The target is a ferritin-like diiron domain-containing protein from the FCB group.

Target sequence: MSNKKALIEALNRDLADELGAAILYLYQTSTATGWAGEELREFLSAEITGEMQHAIFLAEKIAALGGKPTTQPVQHKSPKEVKAMLKYDLQLEREAIQNYSERARQADEAGETGLKIKLEGLIVDETEHAEQLERILKGM

Starting minibinder: NSSRRSAKTSLGYSPATEEFLDEGADALIENMKQFIKDNPGMDPDELIAEWAKEVAPKLWAVLQRDAEIEAAQ

Co-folded model of the target and the binder:
């Protein structure tokens, strides 16, 4: 019981993070300019759908566990310069890797083996995102 | 061997769900562009906060309704 409640609360923090990231990336895609901005926009265009798929997944699992999915996104203050935007986004992806690693552990402890496996898949997704951002930054 | 178009994430959503999300993302991008045009001179951090207040409940209502429809199948 308490493991399940703690899992629901933590999944809701992850959902707030995904909603916040989707809004942030939509903002950056709409506002970034120049050659560096073009490269960032290409990356983010692919990412926005992925962040929305993560949000749908989390919302569905929170509801299935008897929780109420949050509607409150994490707020962000985006840097103004594109290189700073890339660094900011990379830090968010690294934090997501850490959070989904802990979430998979929590799901396992709660007896949610299928959820654990899905959460480990999200770690792969976020790791690939971080690696793409690192490559873009190294080319700058 | 996976298709170049088949998956945006490891979650393996159906093509119909992926199409819905792609159309949703495109519409939200255009909404943000229009919002920026409508609010010239607003600071970028303020733009994110104000847009989030307006869009987040609507986005969530759409995502929640999609989840309820899929669960009812």
């Amino acid at each position: 019981m308490s493991n399940k409640k703690a899992l629901i609360e933590a999944l809701n923090r992850d959902l707030a993070d995904e909603l916040g990231a989707a809004i942030l990336y939509l903002y950056q895609t709409s506002t970034a300019t120049g050659w560096a901005g073009e490269e960032l926009r290409e990356f983010l265009s692919a990412e926005i759908t992925g962040e929305m798929q993560h949000a749908i997944f989390l919302a569905e699992k929170i509801a299935a566990l008897g929780g109420k999915p949050t509607t409150q996104p994490v707020q962000h203050k985006s840097p103004k310069e594109v290189k700073a935007m890339l660094k900011y986004d990379l830090q968010l992806e690294r934090e997501a890797i850490q959070n989904y690693s802990e979430r998979a552990r929590q799901a396992d402890e709660a007896g949610e083996t299928g959820l654990k496996i899905k959460l480990e898949g999200l770690i792969v997704d976020e790791t690939e995102h971080a690696e793409q951002l690192e490559r873009i930054l190294k080319g700058m | 061997n996976s298709s170049r178009r088949s998956a945006k994430t490891s979650l393996g959503y159906s093509p119909a769900t992926e199409e819905f999300l792609d159309e949703g993302a495109d519409a939200l991008i255009e909404n943000m562009k229009q919002f920026i045009k409508d609010n010239p001179g607003m600071d970028p951090d303020e733009l994110i906060a104000e847009w989030a207040k307006e869009v987040a409940p609507k986005l969530w209502a759409v995502l929640q309704r999609d989840a309820e429809i899929e669960a009812a199948q």

All structures and binding changes described here are computational predictions, not experimental observations.

## Design 1: A25R

Following A25R, the complex shows improved predicted binding. In the binder's first helix, alanine only grazes the target. Arginine reaches across to hydrogen-bond with target S45 and T49 and rest against I48, which probably explains the gain. This design becomes the parent, the best so far and the base for the next edit.

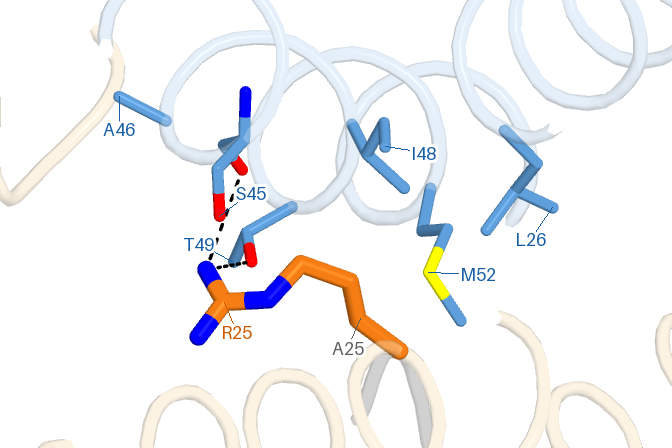
A25R near target S45, I48 and T49, with the old side chain gray, the new one orange and target residues blue. In every panel, a dashed line is a polar contact in that particular model; the text counts only contacts that most of the models share.

## Design 2: L11R/K33A

The predicted effect of L11R/K33A on binding is severely detrimental. Binder loop residue L11 nestles among target Q53, H54, F57 and L122, and arginine trades all of that for a salt bridge to target D125. K33A also gives up most of its contact with target S30. Lost hydrophobic packing in the loop is a likely cause, though the edits are not tested separately. Neither is kept.

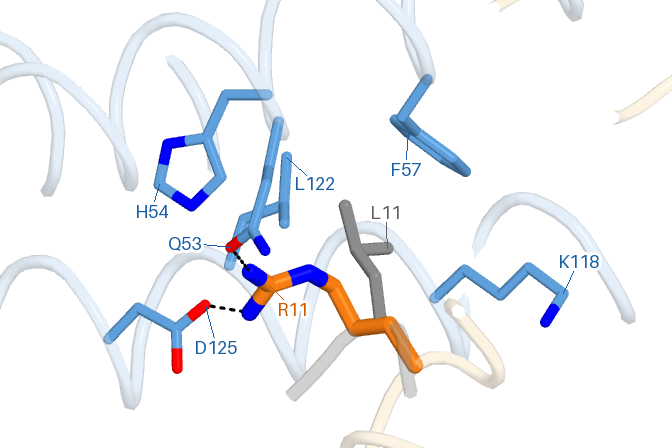
L11R among target Q53, H54, F57, L122 and D125.

## Design 3: I36L/I48L

The model estimates that I36L/I48L boosts binding. Leucine at 36 settles against target T31, which isoleucine only brushes. In the second helix, leucine at 48 keeps target Y27 and adds H76 and S78. Moving the branch point may improve the fit at either site, and both edits enter the parent.

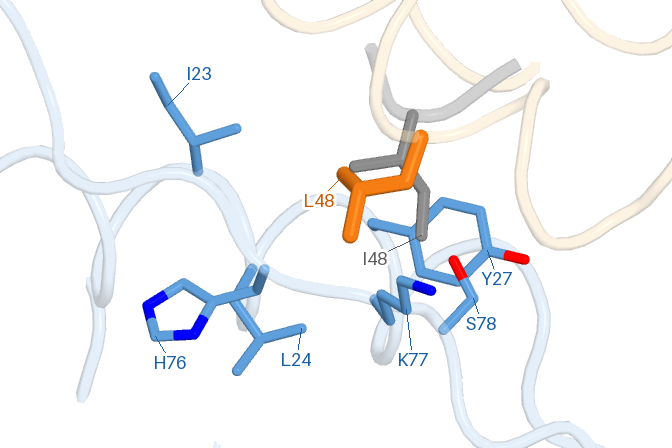
Binder edit I48L beside target Y27, H76 and S78.

## Design 4: E18I

E18I leaves the binder's predicted hold tighter than the parent's. Neither side chain at this first-helix position does more than skim target T49 and Q53, so direct contacts explain little. Removing the negative charge may help, as may a new hydrogen bond from the backbone of binder A7 to target Q53. The edit is kept.

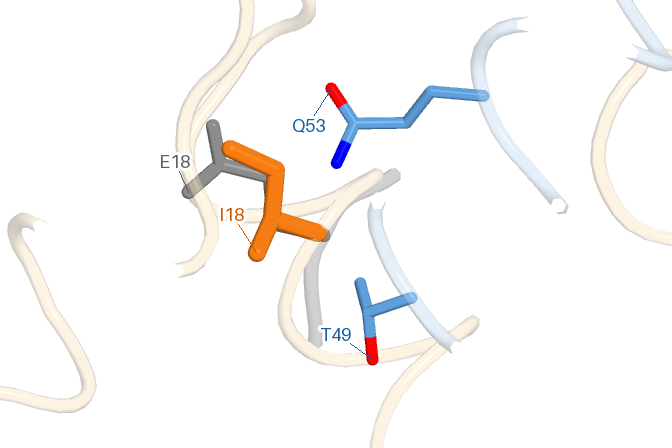
E18I near target T49 and Q53.

## Design 5: R25P

The R25P variant shows far poorer predicted binding, and the model cannot place it reliably on the target. Proline cannot supply arginine's hydrogen bonds to target S45 and T49. It also lacks a backbone NH, so it probably disrupts the first helix. The parent keeps R25.

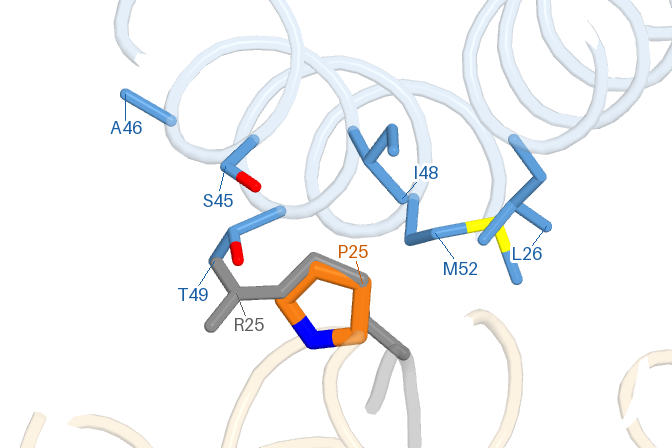
R25P with target S45, I48, T49 and M52.

## Design 6: V55I

Following V55I, predicted binding is essentially unchanged. Both side chains lean from the second helix onto target I23, and the extra carbon finds no new partner. Valine stays.

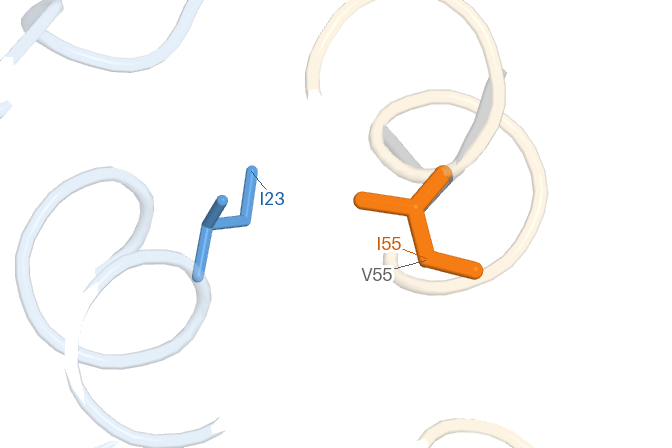
V55I beside target I23.

## Design 7: Y13F

The computed effect of Y13F on binding is neutral. The loop's aromatic ring still lies against target Q53 and now also meets I56. The hydroxyl appears dispensable in this parent, but removing it brings no clear benefit, so tyrosine remains.

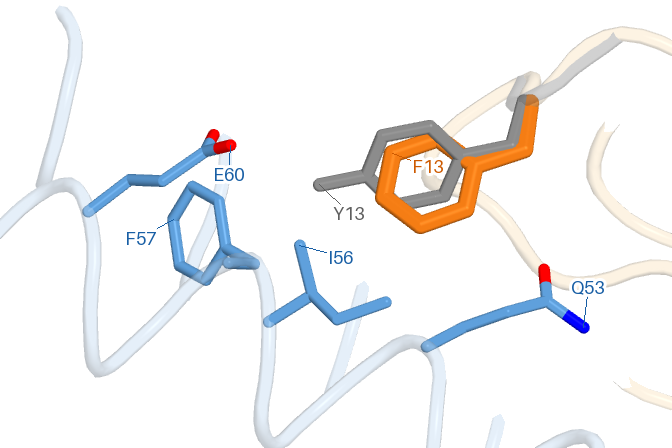
Y13F near target Q53, I56, F57 and E60.

## Design 8: P44W

The model estimates that P44W makes little difference to binding. At the start of the second helix, proline touches target K80. Tryptophan adds target Y27, T31 and P79, plus a hydrogen bond to the backbone of S78. A larger footprint does not automatically make a better design, and the edit is dropped.

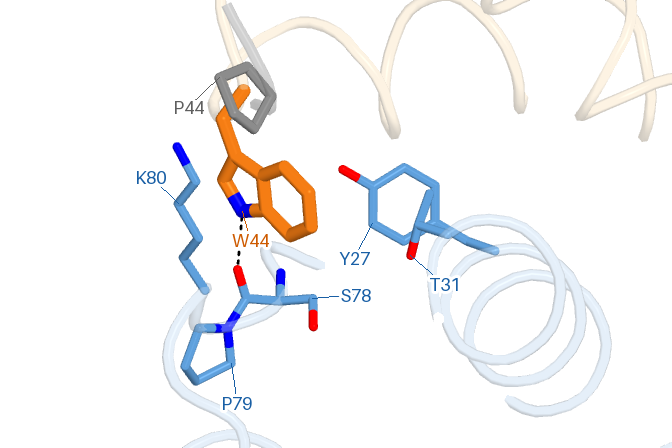
P44W among target Y27, T31, S78, P79 and K80.

## Design 9: E70D

E70D leaves the predicted hold about as it is in the parent. Near the end of the second helix, neither acidic side chain makes lasting contact with the target, so length seems to matter little. The parent stands.

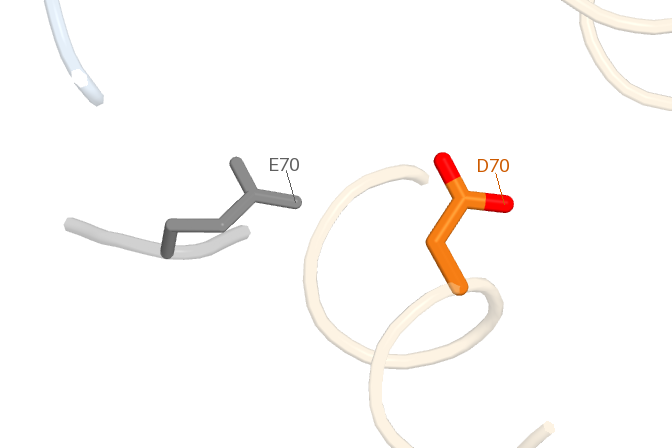
E70D, with the old binder overlaid on the new pose and no target residue close enough to draw.

## Design 10: L63Y

The L63Y variant shows much poorer predicted binding. Leucine in the second helix fits against target M52 and I56. Tyrosine keeps I56 and reaches L19 and A55, but loses M52. The contacts alone hardly explain so large a drop; a bulky ring with a polar tip may fit badly in this hydrophobic patch. Leucine stays.

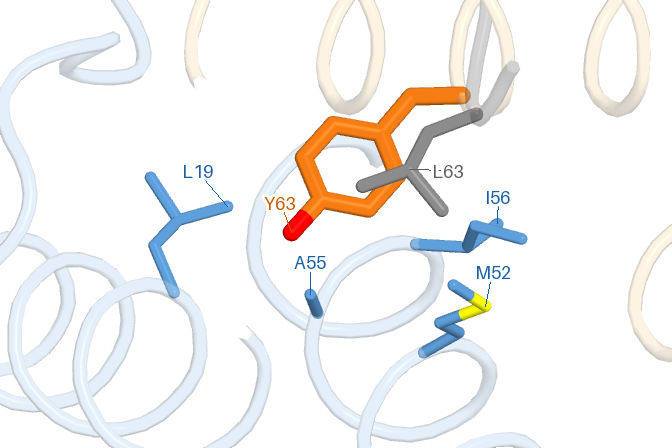
L63Y among target L19, M52, A55 and I56.

## Design 11: L36E

Following L36E, the complex shows improved modelled binding. Glutamate largely gives up leucine's contact with target T31, while binder D45, W60 and D66 pick up target K77, A59 and I56, respectively. The local contacts offer no explanation, though a small shift of the binder could contribute. E36 replaces L36 in the parent.

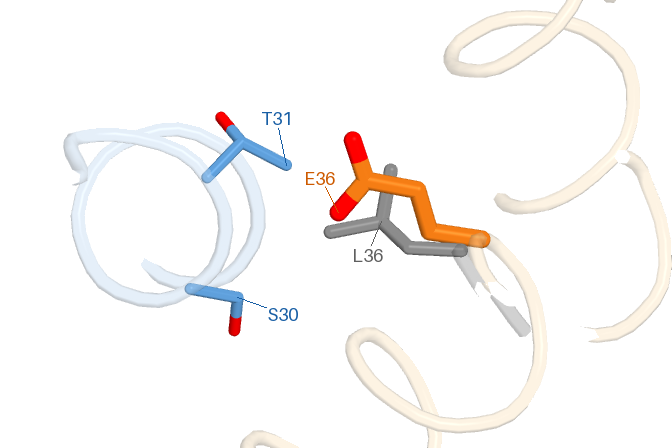
L36E near target S30 and T31.

## Design 12: L47H

The predicted effect of L47H on binding is detrimental. Both residues touch target Y27 from the second helix. With histidine, however, the backbone of binder P44 loses its hydrogen bond to that tyrosine, and binder I29 and K33 lose their packing against target S30. The polar ring may unsettle this region, and the edit is discarded.

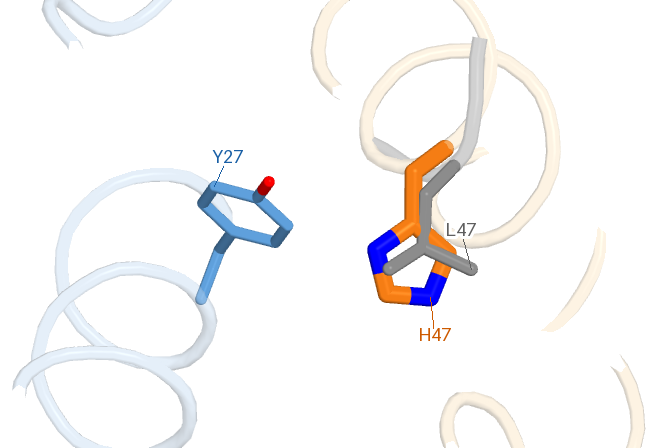
L47H beside target Y27.

## Design 13: T9S/D66A

The model estimates that T9S/D66A strengthens binding. In the loop, serine loses threonine's hydrogen bond to target Q53 and most of its packing. In the second helix, alanine draws back from target I56. Meanwhile, binder Y13 gains contact with I56 and a hydrogen bond to the backbone of target F57.

The loop may settle better, or removing D66 may ease repulsion from target E60, its neighbor in the starting complex. The contributions cannot be separated, and both edits are carried forward.

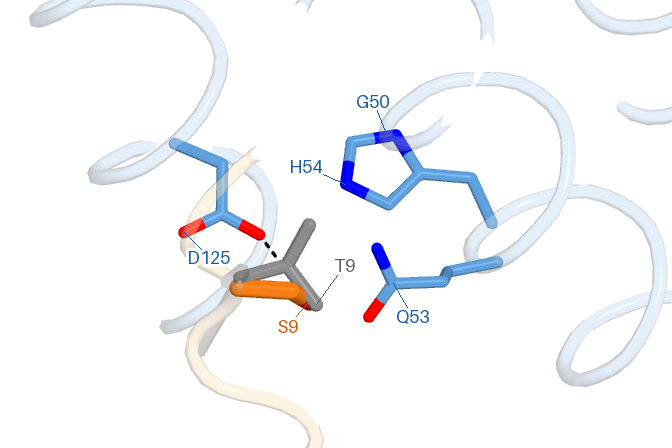
T9S near target G50, Q53, H54 and D125.

## Design 14: R5H/P44D

R5H/P44D leaves the expected hold much as it is. Loop position 5 has no persistent target partner with either residue. Aspartate at 44 preserves proline's backbone hydrogen bond to target Y27 and its contact with K80, without forming a salt bridge. Neither edit is kept.

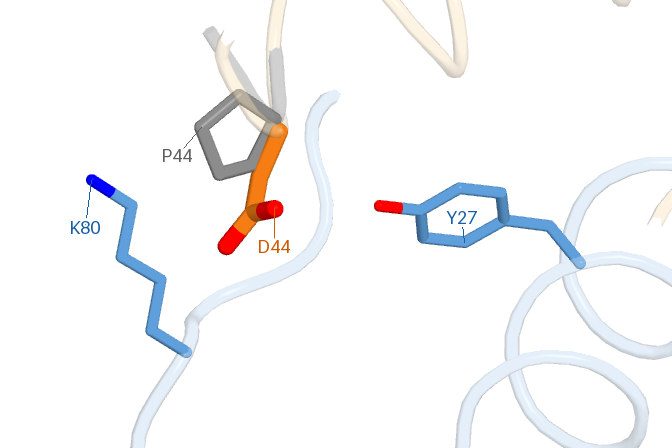
P44D beside target Y27 and K80.

## Design 15: R25F/L59M

The R25F/L59M variant shows poorer predicted binding. Phenylalanine lies against target L26, T29, S45 and I48 but forfeits arginine's hydrogen bonds. Methionine in the second helix keeps leucine's partners, target L19, I23 and M52, and adds A22. The missing hydrogen bonds are a plausible cause, though a cost from L59M cannot be excluded. The parent is retained.

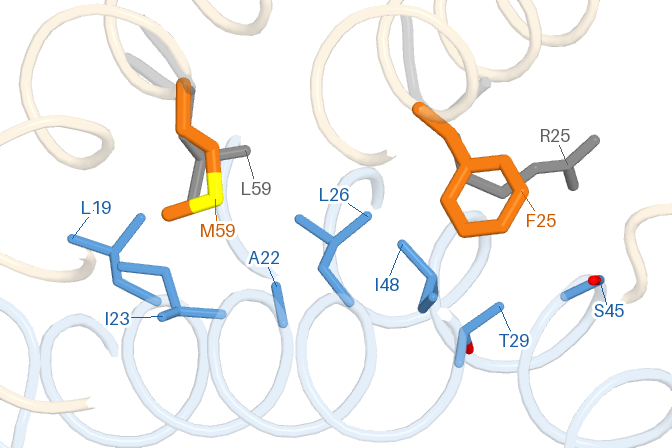
R25F/L59M with target L19, A22, I23, L26, T29, S45 and I48.

## Design 16: R5S/I18Q

Following R5S/I18Q, computed binding is about the same. Position 5 still has no steady partner, while glutamine at 18 replaces isoleucine's packing against target Q53 with a hydrogen bond. This fits the idea that being uncharged matters more at 18 than being hydrophobic. The edits are not carried forward.

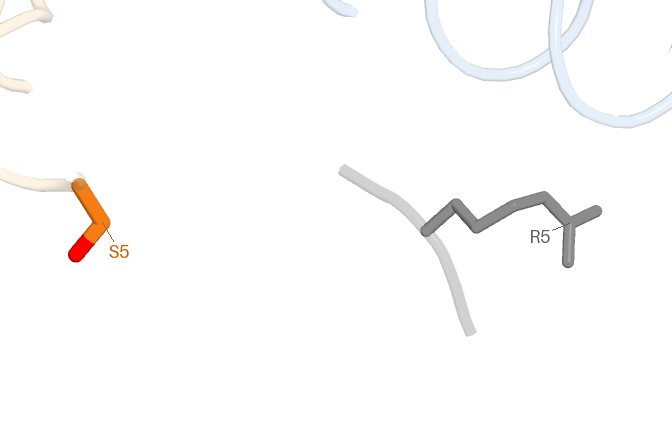
R5S, with the old binder overlaid on the new pose and no target residue within drawing range.

## Design 17: R5K/V55G

The predicted effect of R5K/V55G on binding is neutral. Lysine, like arginine, finds no stable contact, and glycine surrenders most of valine's contact with target I23. Binder W51 and L59 also cover that residue, which may make V55 expendable. The parent stays as it is.

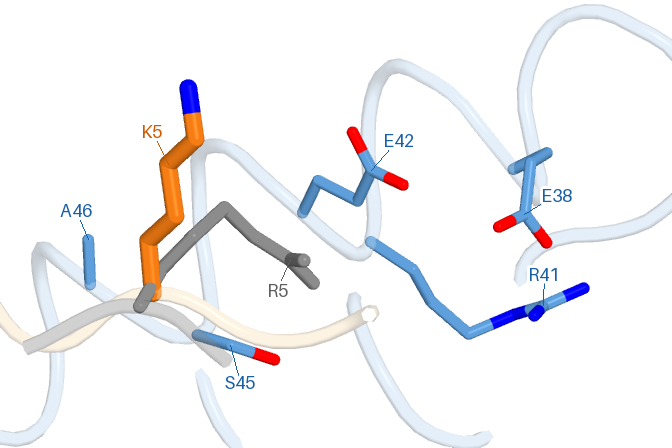
R5K with target E38, R41, E42, S45 and A46.

## The best design

Design 13 ranks best overall, with predicted binding far better than the start and a confidently modelled interface. Relative to the starting sequence, it carries T9S/E18I/A25R/I36E/I48L/D66A.

Final sequence: NSSRRSAKSSLGYSPATIEFLDEGRDALIENMKQFEKDNPGMDPDELLAEWAKEVAPKLWAVLQRAAEIEAAQ

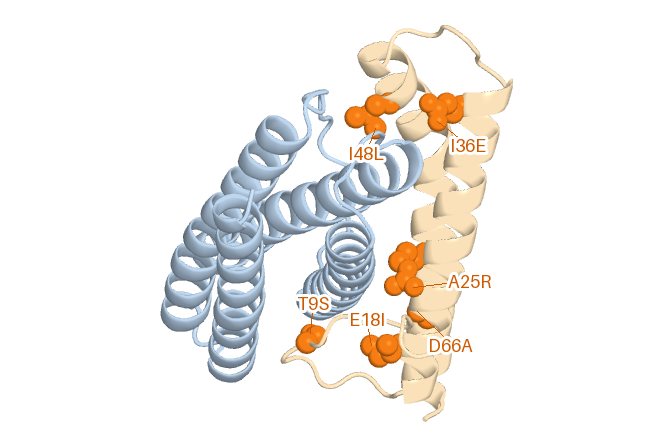
The final complex, with the target pale blue, the binder pale orange and side chains that differ from the start as orange spheres.

## What this target wants

The predictions favor a hydrophobic binder face supported by well-placed hydrogen bonds. Binder L21, L28, M32, L47, L48, W51, L59 and L63 cover a surface built from target L19, I23, L26, Y27, M52 and I56. Leucine is preferred to histidine at 47 and strongly preferred to tyrosine at 63. At 25 the favored residue is arginine, long enough to lie along the target and hydrogen-bond with its S45 and T49.

In the binder's loop, the best model has leucine at 11 against target H54, F57 and L122, an aromatic ring at 13 against target Q53, and S10 hydrogen-bonded to target D125. Elsewhere, the predictions favor an uncharged residue at 18, glutamate over leucine at 36, and serine at 9 together with alanine at 66. Binder positions 5, 44, 55 and 70 tolerate the substitutions tried.

The changes to avoid, by these predictions, are proline at 25, polar rings at 47 and 63, and the pairs L11R/K33A and R25F/L59M, which respectively give up the loop's hydrophobic packing and arginine's hydrogen bonds.